Side-chain changes in a minibinder for flavoredoxin

The surface covered by the binder on flavoredoxin from Eubacteriales was made up of strands, stretches of helix and the loops between them, with glycines and threonines lying among charged side chains. The binder was a 69-residue miniprotein with three helices. Nothing was measured in the laboratory: all structures and binding outcomes were computed.

Target sequence: MNQLDYTDKMDLVTRQLGNGGVFLNTGSLDAPNTMTIGWGSVGVYWGKPVFVVMVRYSRHSFKAINEMKNFTVSIPLHDMKKELGYCGTRTGREGNKFAACGLTAEAAQSVTAPIVGECELHYECKVIAKQSMEPTLVCPDILQRYYGDGDFHTYFYGEIVNCYEK

Starting binder: MKEYDEDDEEDFEELAAEVFAYLINRYGDREGDEDVRRLGGVPTIEDLARQLLEKRGEEVFADIERRER

Predicted structure:
């Protein structure tokens, strides 16, 4: 395991978000959950390193993030397109989603949410803010293209408390 | 027009990955079958991959966008 500064691999994170996604993990090692995300960012907010993740209200993980106030992001640095695809089409309602998607839940170092053991790059985050989308403040083209069904994202601002490569 | 082999596991997996990458970019996040319920039976990744094996991929993606709107 190689400890990282939050800036060390930001380019890989952004590229992977745009090319098949990454795993957003919630819950605990005893009740783990994961979903696939393709939109987000790493930056500086309130003087802190922050991973911003976006989750639609309808998603199963939405409740877990709100209750647990932490999450992890696991980024594969090798081809995991099959697992990302399965994870994106499976719901936690039907049992242990890690096992169903062929993934191994491992304990994080700093938060209760697990990590994906098969991934190399991990961000462990504590939620320090969230923000609902205000539709009247969003470009109409974006509303029409991405939110015609009214299932808006909430932004979760996760302070990065640990970042490492395994 | 070429016919694709539905039983070719490598062709299927490659096309399924392309469909998934398109969907995650299109939706931003995905978790389970909420999109299926909301959209009234949006084809599974497997169904769309089979369609890509039978058609050009660009036509399948255009069909997905039309059905989502």
């Amino acid at each position: 395991m190689n400890q990282l500064d939050y800036t060390d691999k930001m380019d890989l994170v952004t590229r992977q978000l745009g090319n098949g996604g990454v795993f957003l993990n919630t819950g605990s090692l005893d009740a783990p959950n994961t979903m696939t995300i393709g939109w987000g960012s790493v930056g500086v907010y309130w003087g802190k390193p922050v991973f911003v993740v976006m989750v639609r209200y309808s998603r199963h993980s939405f409740k877990a993030i709100n209750e647990m106030k932490n999450f992890t992001v696991s980024i594969p640095l090798h081809d995991m397109k099959k697992e990302l695809g399965y994870c994106g089409t499976r719901t936690g309602r039907e049992g242990n989603k890690f096992a169903a998607c062929g993934l191994t839940a491992e304990a994080a170092q700093s938060v209760t949410a697990p990590i994906v053991g098969e991934c190399e790059l991990h961000y462990e985050c504590k939620v320090i803010a969230k923000q609902s989308m205000e539709p009247t403040l969003v470009c109409p083209d974006i509303l029409q293209r991405y939110y015609g069904d009214g299932d808006f994202h909430t932004y979760f601002y996760g302070e990065i408390v640990n970042c490492y490569e395994k | 027009m070429k016919e694709y082999d539905e039983d070719d596991e490598e062709d299927f997996e490659e096309l399924a990955a392309e469909v998934f990458a398109y969907l995650i970019n299109r939706y931003g996040d995905r978790e389970g079958d909420e999109d299926v319920r909301r959209l009234g039976g949006v084809p599974t990744i497997e169904d769309l991959a089979r369609q890509l094996l039978e058609k050009r991929g660009e036509e399948v993606f255009a069909d997905i966008e039309r059905r989502e709107r």

The starting binder, which could not be placed reliably on the target, served as the initial baseline. With D29R, D35E and R69Y, predicted affinity decreased. The changes put a positive charge in place of a loop acid, lengthened an acid in helix 2 and made the last residue aromatic. The variant had no dependable placement either, so contacts could not explain the result.

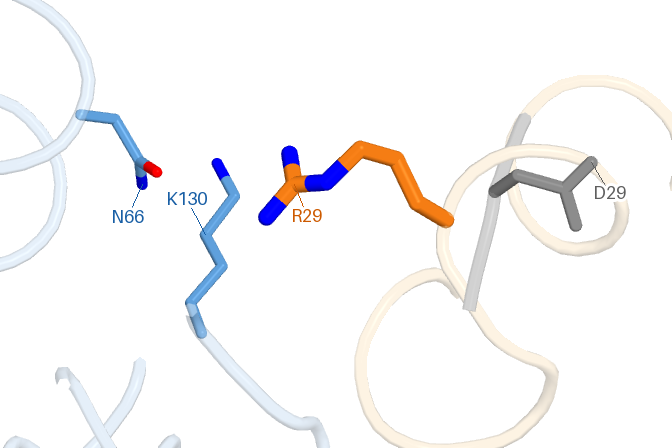
D29R near target Asn66 and Lys130, with the binders superposed, the old side chain gray, the new one orange and target residues blue. These views use one predicted model apiece and draw its polar contacts as dashes; the text goes by what most predictions agree on, which may be fewer bonds.

The predicted affinity of the R30F, E31D, D33E and I45L variant came out far ahead of the baseline, and the binder now took up a definite position. Its Phe30 lay against target Gly88 and formed a backbone hydrogen bond with target Thr36. Binder Asp31 packed against the target's Met35 and Arg59, hydrogen bonded to its His60 backbone and Ser61, and formed a salt bridge with its Lys97. Binder Glu33 hydrogen bonded to target Thr89 and Thr91, while binder Leu45 rested on that same Thr89. No single change could be credited, and all four entered the baseline.

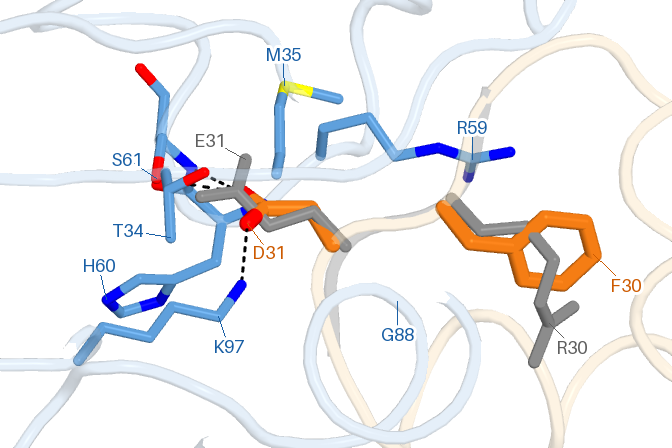
E31D and R30F among target Met35, Arg59, His60, Ser61, Gly88 and Lys97.

The modelled interaction between the target and the E33M variant suffered badly, and the binder's position became uncertain again. Methionine has a reach similar to glutamate's but no carboxylate, which suggested that the polar contacts with target Thr91 had helped to seat the binder.

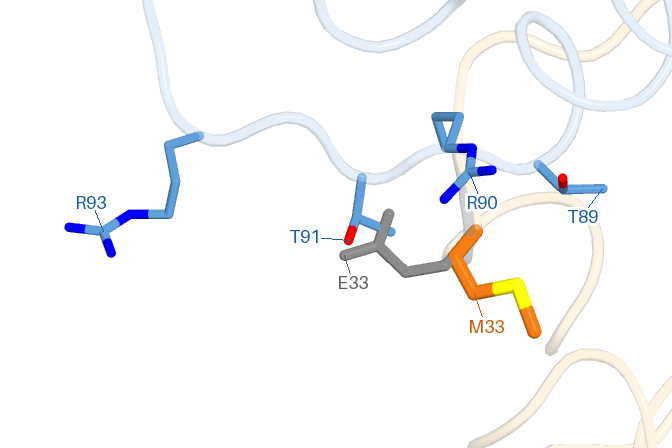
E33M beside target Thr89, Arg90, Thr91 and Arg93.

A21G gave a binder predicted to be on par with the baseline. Alanine and glycine at this helix 1 position both only grazed target Gly20, so the methyl group apparently added little. Alanine was kept.

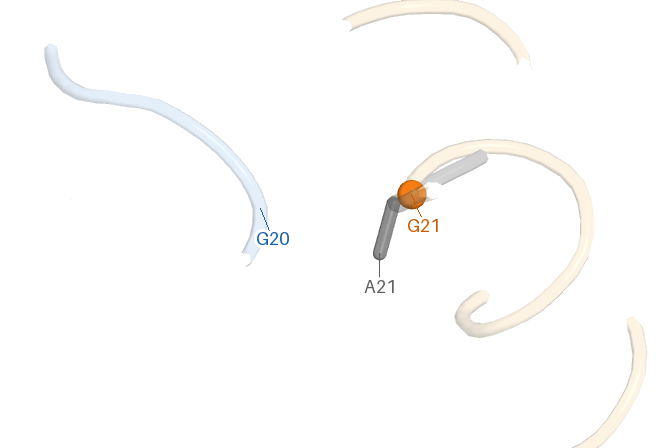
A21G next to target Gly20.

With E13K, F30L, E33D and E34G, computed affinity fell sharply, and no reliable complex emerged. Binder Glu13 had paired with target Lys82, which a lysine would tend to repel. The variant also removed the ring lying on target Gly88 and shortened the acid that reached target Thr91. Binder Glu34 had no regular partner, though glycine can loosen a helix. Any of these could have contributed.

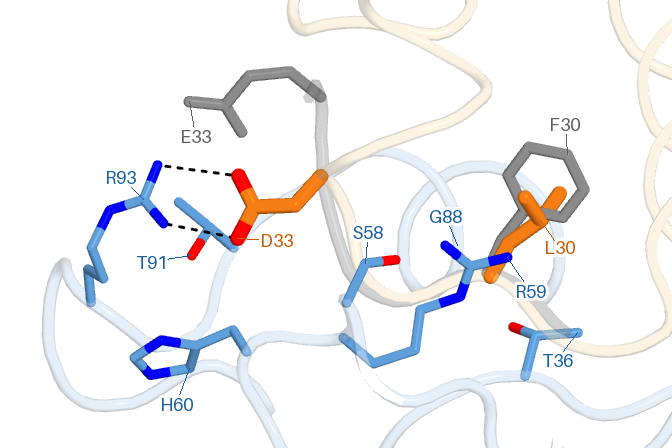
F30L and E33D with target Thr36, Arg59, Gly88, Thr91 and Arg93.

Set against the baseline, the I24V variant came out about even in predicted affinity. Valine still covered target Gly20 and Ile37 but gave up target Thr36 and Gly38, and binder Asp29 stopped packing against target Arg59. A smaller nonpolar side chain seemed sufficient, although the baseline retained isoleucine.

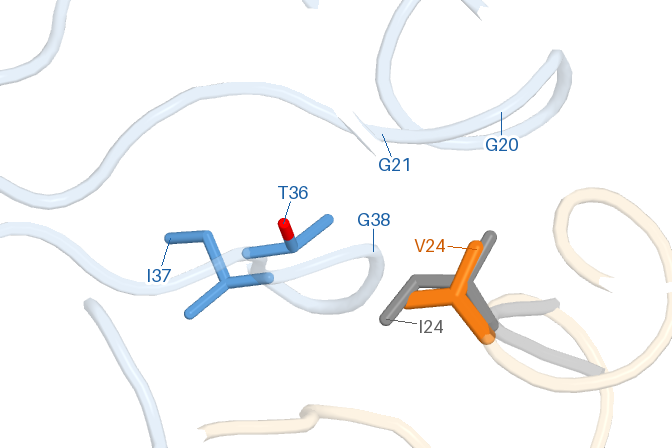
I24V among target Gly20, Gly21, Thr36, Ile37 and Gly38.

The predicted interaction suffered greatly under F30I, D31L and R38H, which left the binder without a trustworthy placement. Leucine could not reproduce the side-chain bonds from binder Asp31 to target Ser61 and Lys97, and isoleucine lacked the flat ring of binder Phe30. Any relief from removing binder Arg38, a positive charge near target Arg59, was evidently outweighed.

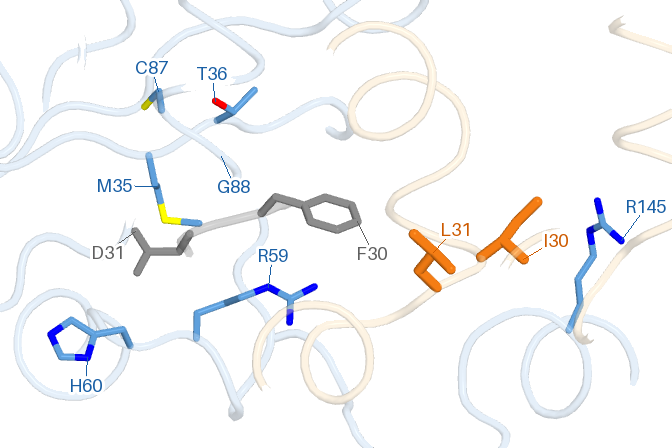
D31L and F30I, overlaid on the earlier complex, with target Met35, Thr36, Arg59, His60 and Gly88.

R56N yielded a binder predicted to be far better than the baseline, and it was carried forward. Neither side chain at this helix 3 position held a lasting contact with the target. Elsewhere, binder Glu18 gained packing against target Lys81 and binder Arg67 engaged target Asn19, while binder Ile24 lost touch with target Gly38. Removing a positive charge may have suited this basic surface, but the effect appeared indirect.

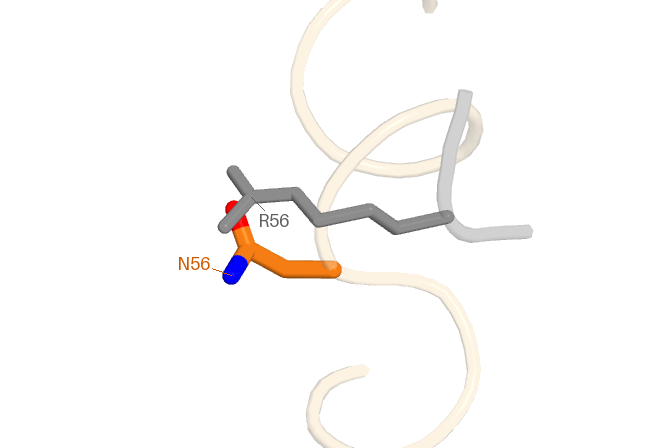
R56N in the binder, with no target residue near enough to draw.

With F12M, expected affinity decreased. Neither residue consistently touched the target from this helix 1 position, yet the hydrogen bond from binder Arg67 to target Asn19 disappeared. The ring may have supported the binder's own fold, although the contacts did not establish that.

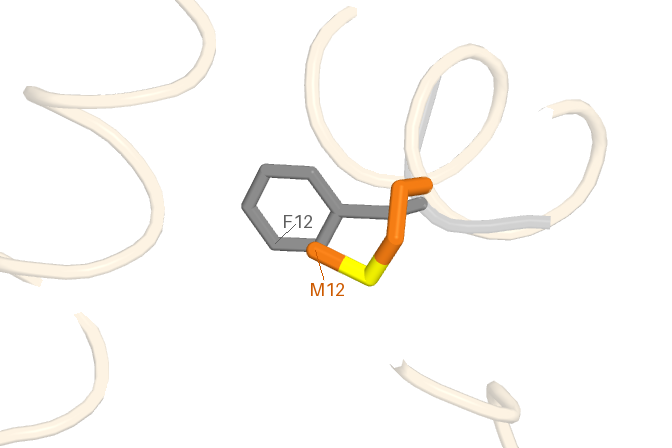
F12M in the binder, with no target residue within drawing range.

The V60I, F61Y and E68N variant came out ahead in computed affinity and became the baseline. Of these helix 3 residues, only Asn68 approached the target, brushing its Asn19 and Lys81. Farther away, binder Ala21 settled against target Lys81, binder Glu33 added a backbone hydrogen bond to target Thr91, and binder Glu34 paired with target Arg93. Binder Phe20, Asp31 and Leu45 each gave up some contact. The interface seemed to have resettled, with no change identifiable as the cause.

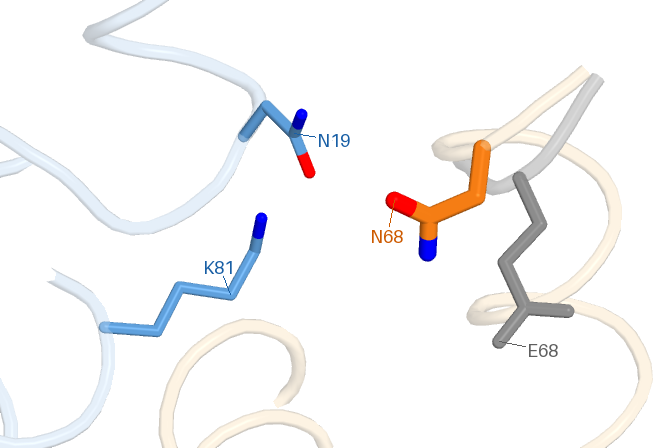
E68N near target Asn19 and Lys81.

The modelled interaction with the E18M, F20T and E33M variant suffered severely. The methionines removed salt bridges to target Lys81 and Arg93, along with the hydrogen bonds from position 33 to target Thr91. Binder Phe20 had spread across target Leu84, Gly85, Gly88 and Thr89, whereas threonine reached only Gly85. Since E33M had been damaging alone, the cost of the other two changes remained unclear.

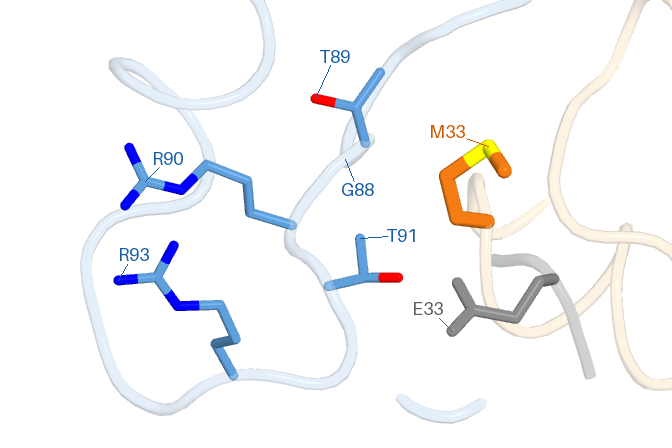
E33M with target Gly88, Thr89, Arg90, Thr91 and Arg93.

R26L, D35E and E46Q made a binder expected to match the baseline, and they were not adopted. Leucine removed a positive charge near target Arg145, glutamate preserved the salt bridge to target Arg59, and position 46 still only skimmed target Tyr86. Peripheral or conservative changes like these were consistent with the even result.

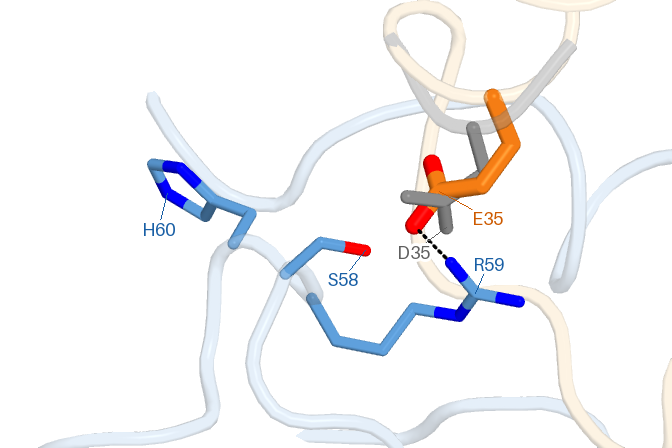
D35E beside target Ser58, Arg59 and His60.

With I24K, predicted affinity dropped steeply. Lysine kept the packing against target Gly20, Thr36 and Ile37 and even added hydrogen bonds to that threonine and the backbone of target Leu84. However, binder Phe20 came away from target Leu84, Gly88 and Thr89. Given that valine had been tolerated, the likely problem was a long, charged side chain in a closely packed spot.

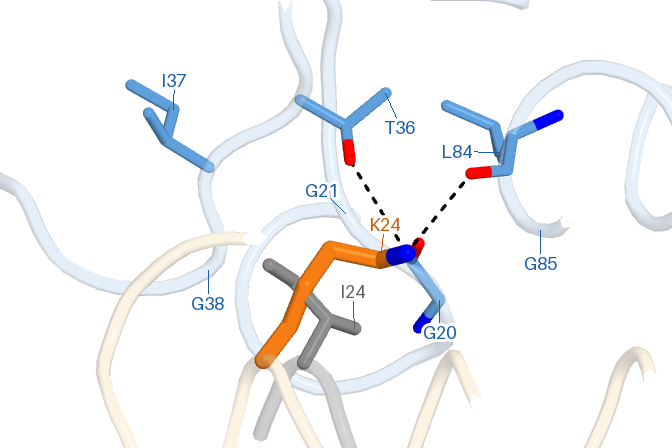
I24K among target Gly20, Gly21, Thr36, Ile37 and Leu84.

The computed affinity of the Y27F, E33D, E34Y and E46K variant came out far behind the baseline. Binder Phe27 kept the backbone hydrogen bond to target Arg56, and position 46 had little contact to lose. The shorter Asp33 still reached target Thr91, but neither it nor binder Tyr34 paired with target Arg93. Losing those salt bridges was a plausible cause.

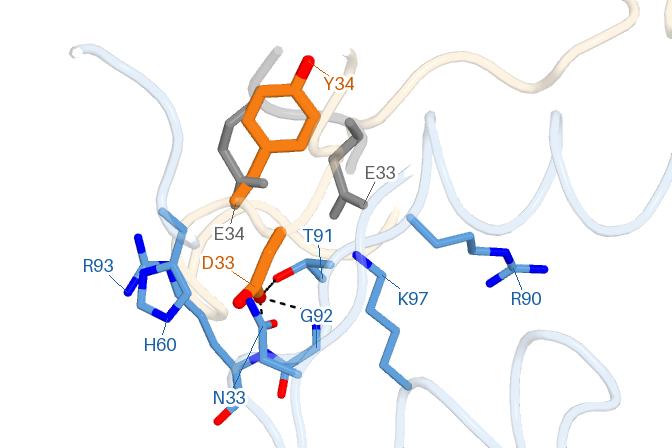
E33D and E34Y, with the binders superposed, near target Thr91, Gly92 and Arg93.

The predicted interaction between the target and the E14R, D31N and R38N variant suffered heavily. Binder Glu14 had been marginal to the interface. Asn31, close to aspartate in size but neutral, lost the bonds to target His60, Ser61 and Lys97 and only leaned on target Arg59. Replacing binder Arg38 also removed the salt bridges it had by then formed with target Asp149 and Asp151.

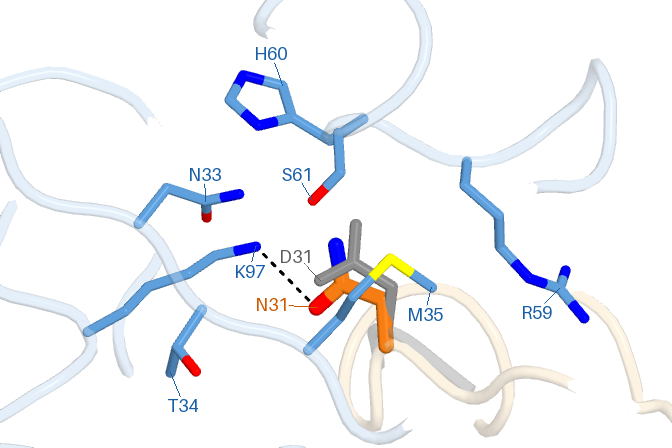
D31N among target Met35, Arg59, His60, Ser61 and Lys97.

D31H alone gave a binder predicted to be much poorer than the baseline. Histidine likewise kept only the packing against target Arg59, and nearby binder Asp29 lost contacts with target Val55 and Arg59. This isolated change suggested that a compact carboxylate at position 31 both satisfied the target's polar groups and held the neighbouring loop residues in place.

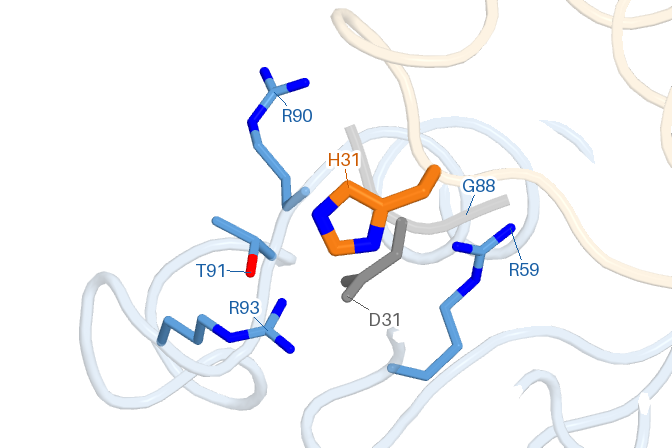
D31H, with the binders superposed, near target Arg59, Gly88, Arg90, Thr91 and Arg93.

With E18D, F30L and E33Y, expected affinity decreased greatly. Binder Asp18 maintained the salt bridge to target Lys81, and binder Leu30 kept the contacts with target Thr36 and Gly88. Tyr33, however, merely brushed target Thr89, and neither it nor binder Glu34 paired with target Arg93. The contacts pointed to position 33 as the likeliest cause.

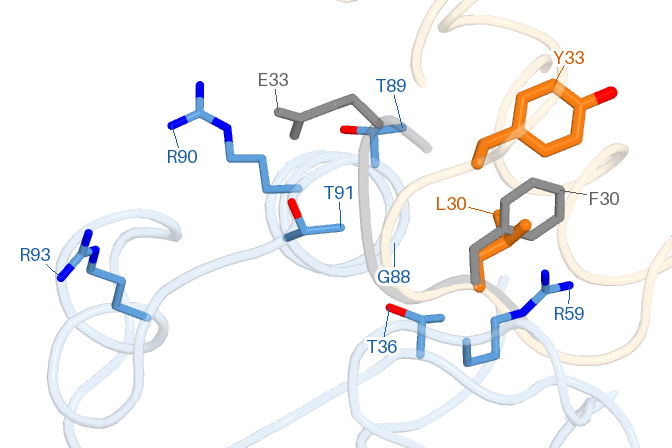
F30L and E33Y with target Thr36, Gly88, Thr89, Thr91 and Arg93.

The Y27W, D29A, F30L and R67P variant finished far behind in predicted affinity and could not be positioned with confidence. Binder Asp29 had formed salt bridges with target Arg56 and Arg59 and a hydrogen bond to target His153, which a methyl group could not replace. Proline removed the side chain that met target Asn19 and may have disturbed helix 3. The four effects could not be separated.

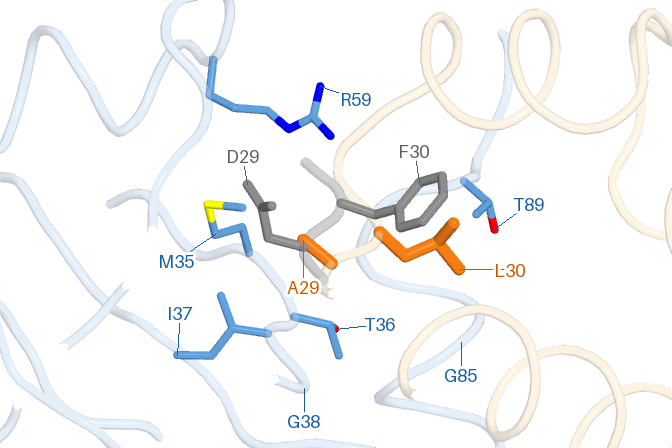
D29A and F30L near target Met35, Thr36, Ile37 and Arg59.

The modelled interaction was much weaker with N25M, F30T and E33N. Binder Met25 preserved the backbone hydrogen bond to target Trp39. Binder Thr30 traded the ring's packing and the backbone pairing with target Thr36 for a hydrogen bond to target Gly88, while binder Asn33 found no stable partner. Salt bridges to target Lys97 and Arg93 also vanished, suggesting that the whole acidic segment had loosened.

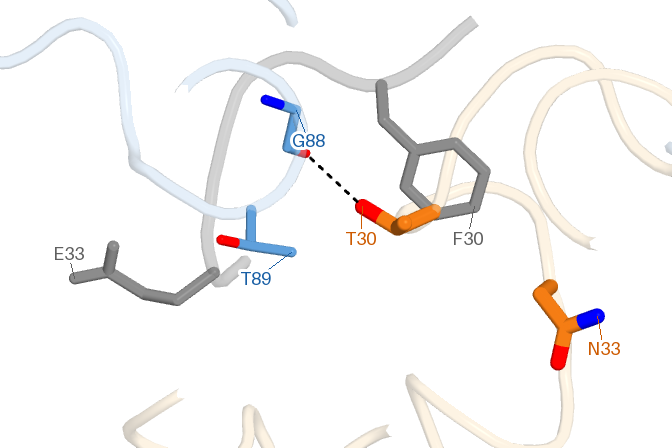
F30T and E33N, with the binders superposed, beside target Gly88 and Thr89.

The best design overall was therefore the baseline carrying R30F, E31D, D33E, I45L, R56N, V60I, F61Y and E68N. It was predicted to bind far better than the start, with a confidently modelled interface.

Final binder: MKEYDEDDEEDFEELAAEVFAYLINRYGDFDGEEDVRRLGGVPTLEDLARQLLEKNGEEIYADIERRNR

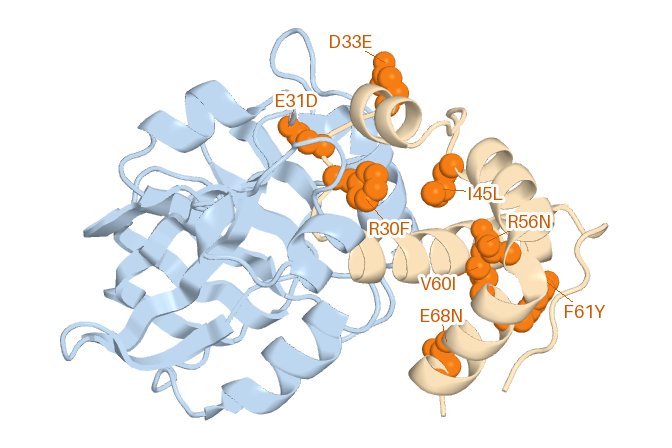
The whole final complex, with the target pale blue, the binder pale orange and side chains that differ from the start as orange spheres.

The predictions favored an acidic loop and start of helix 2, set against the target's basic side chains and backbone. The firmest evidence was for binder Asp31, facing target Ser61 and Lys97, and binder Glu33, reaching target Thr91 and Arg93. Contacts and combined changes also supported binder Asp29 against target Arg56 and Arg59, Glu34 against target Arg93, and either acid at position 35. At the edges, binder Glu18 and Arg38 met opposite charges.

Packing came from binder Phe20 and Phe30 over the target helix around Gly88, although neither ring was tested alone, and from isoleucine or valine at position 24. Away from the interface, the predictions preferred binder Phe12 to methionine and Asn56 to arginine. They argued against replacing Asp31 or Glu33 with uncharged residues, against lysine at position 24 despite its added hydrogen bonds, and, less certainly, against shortening Glu33.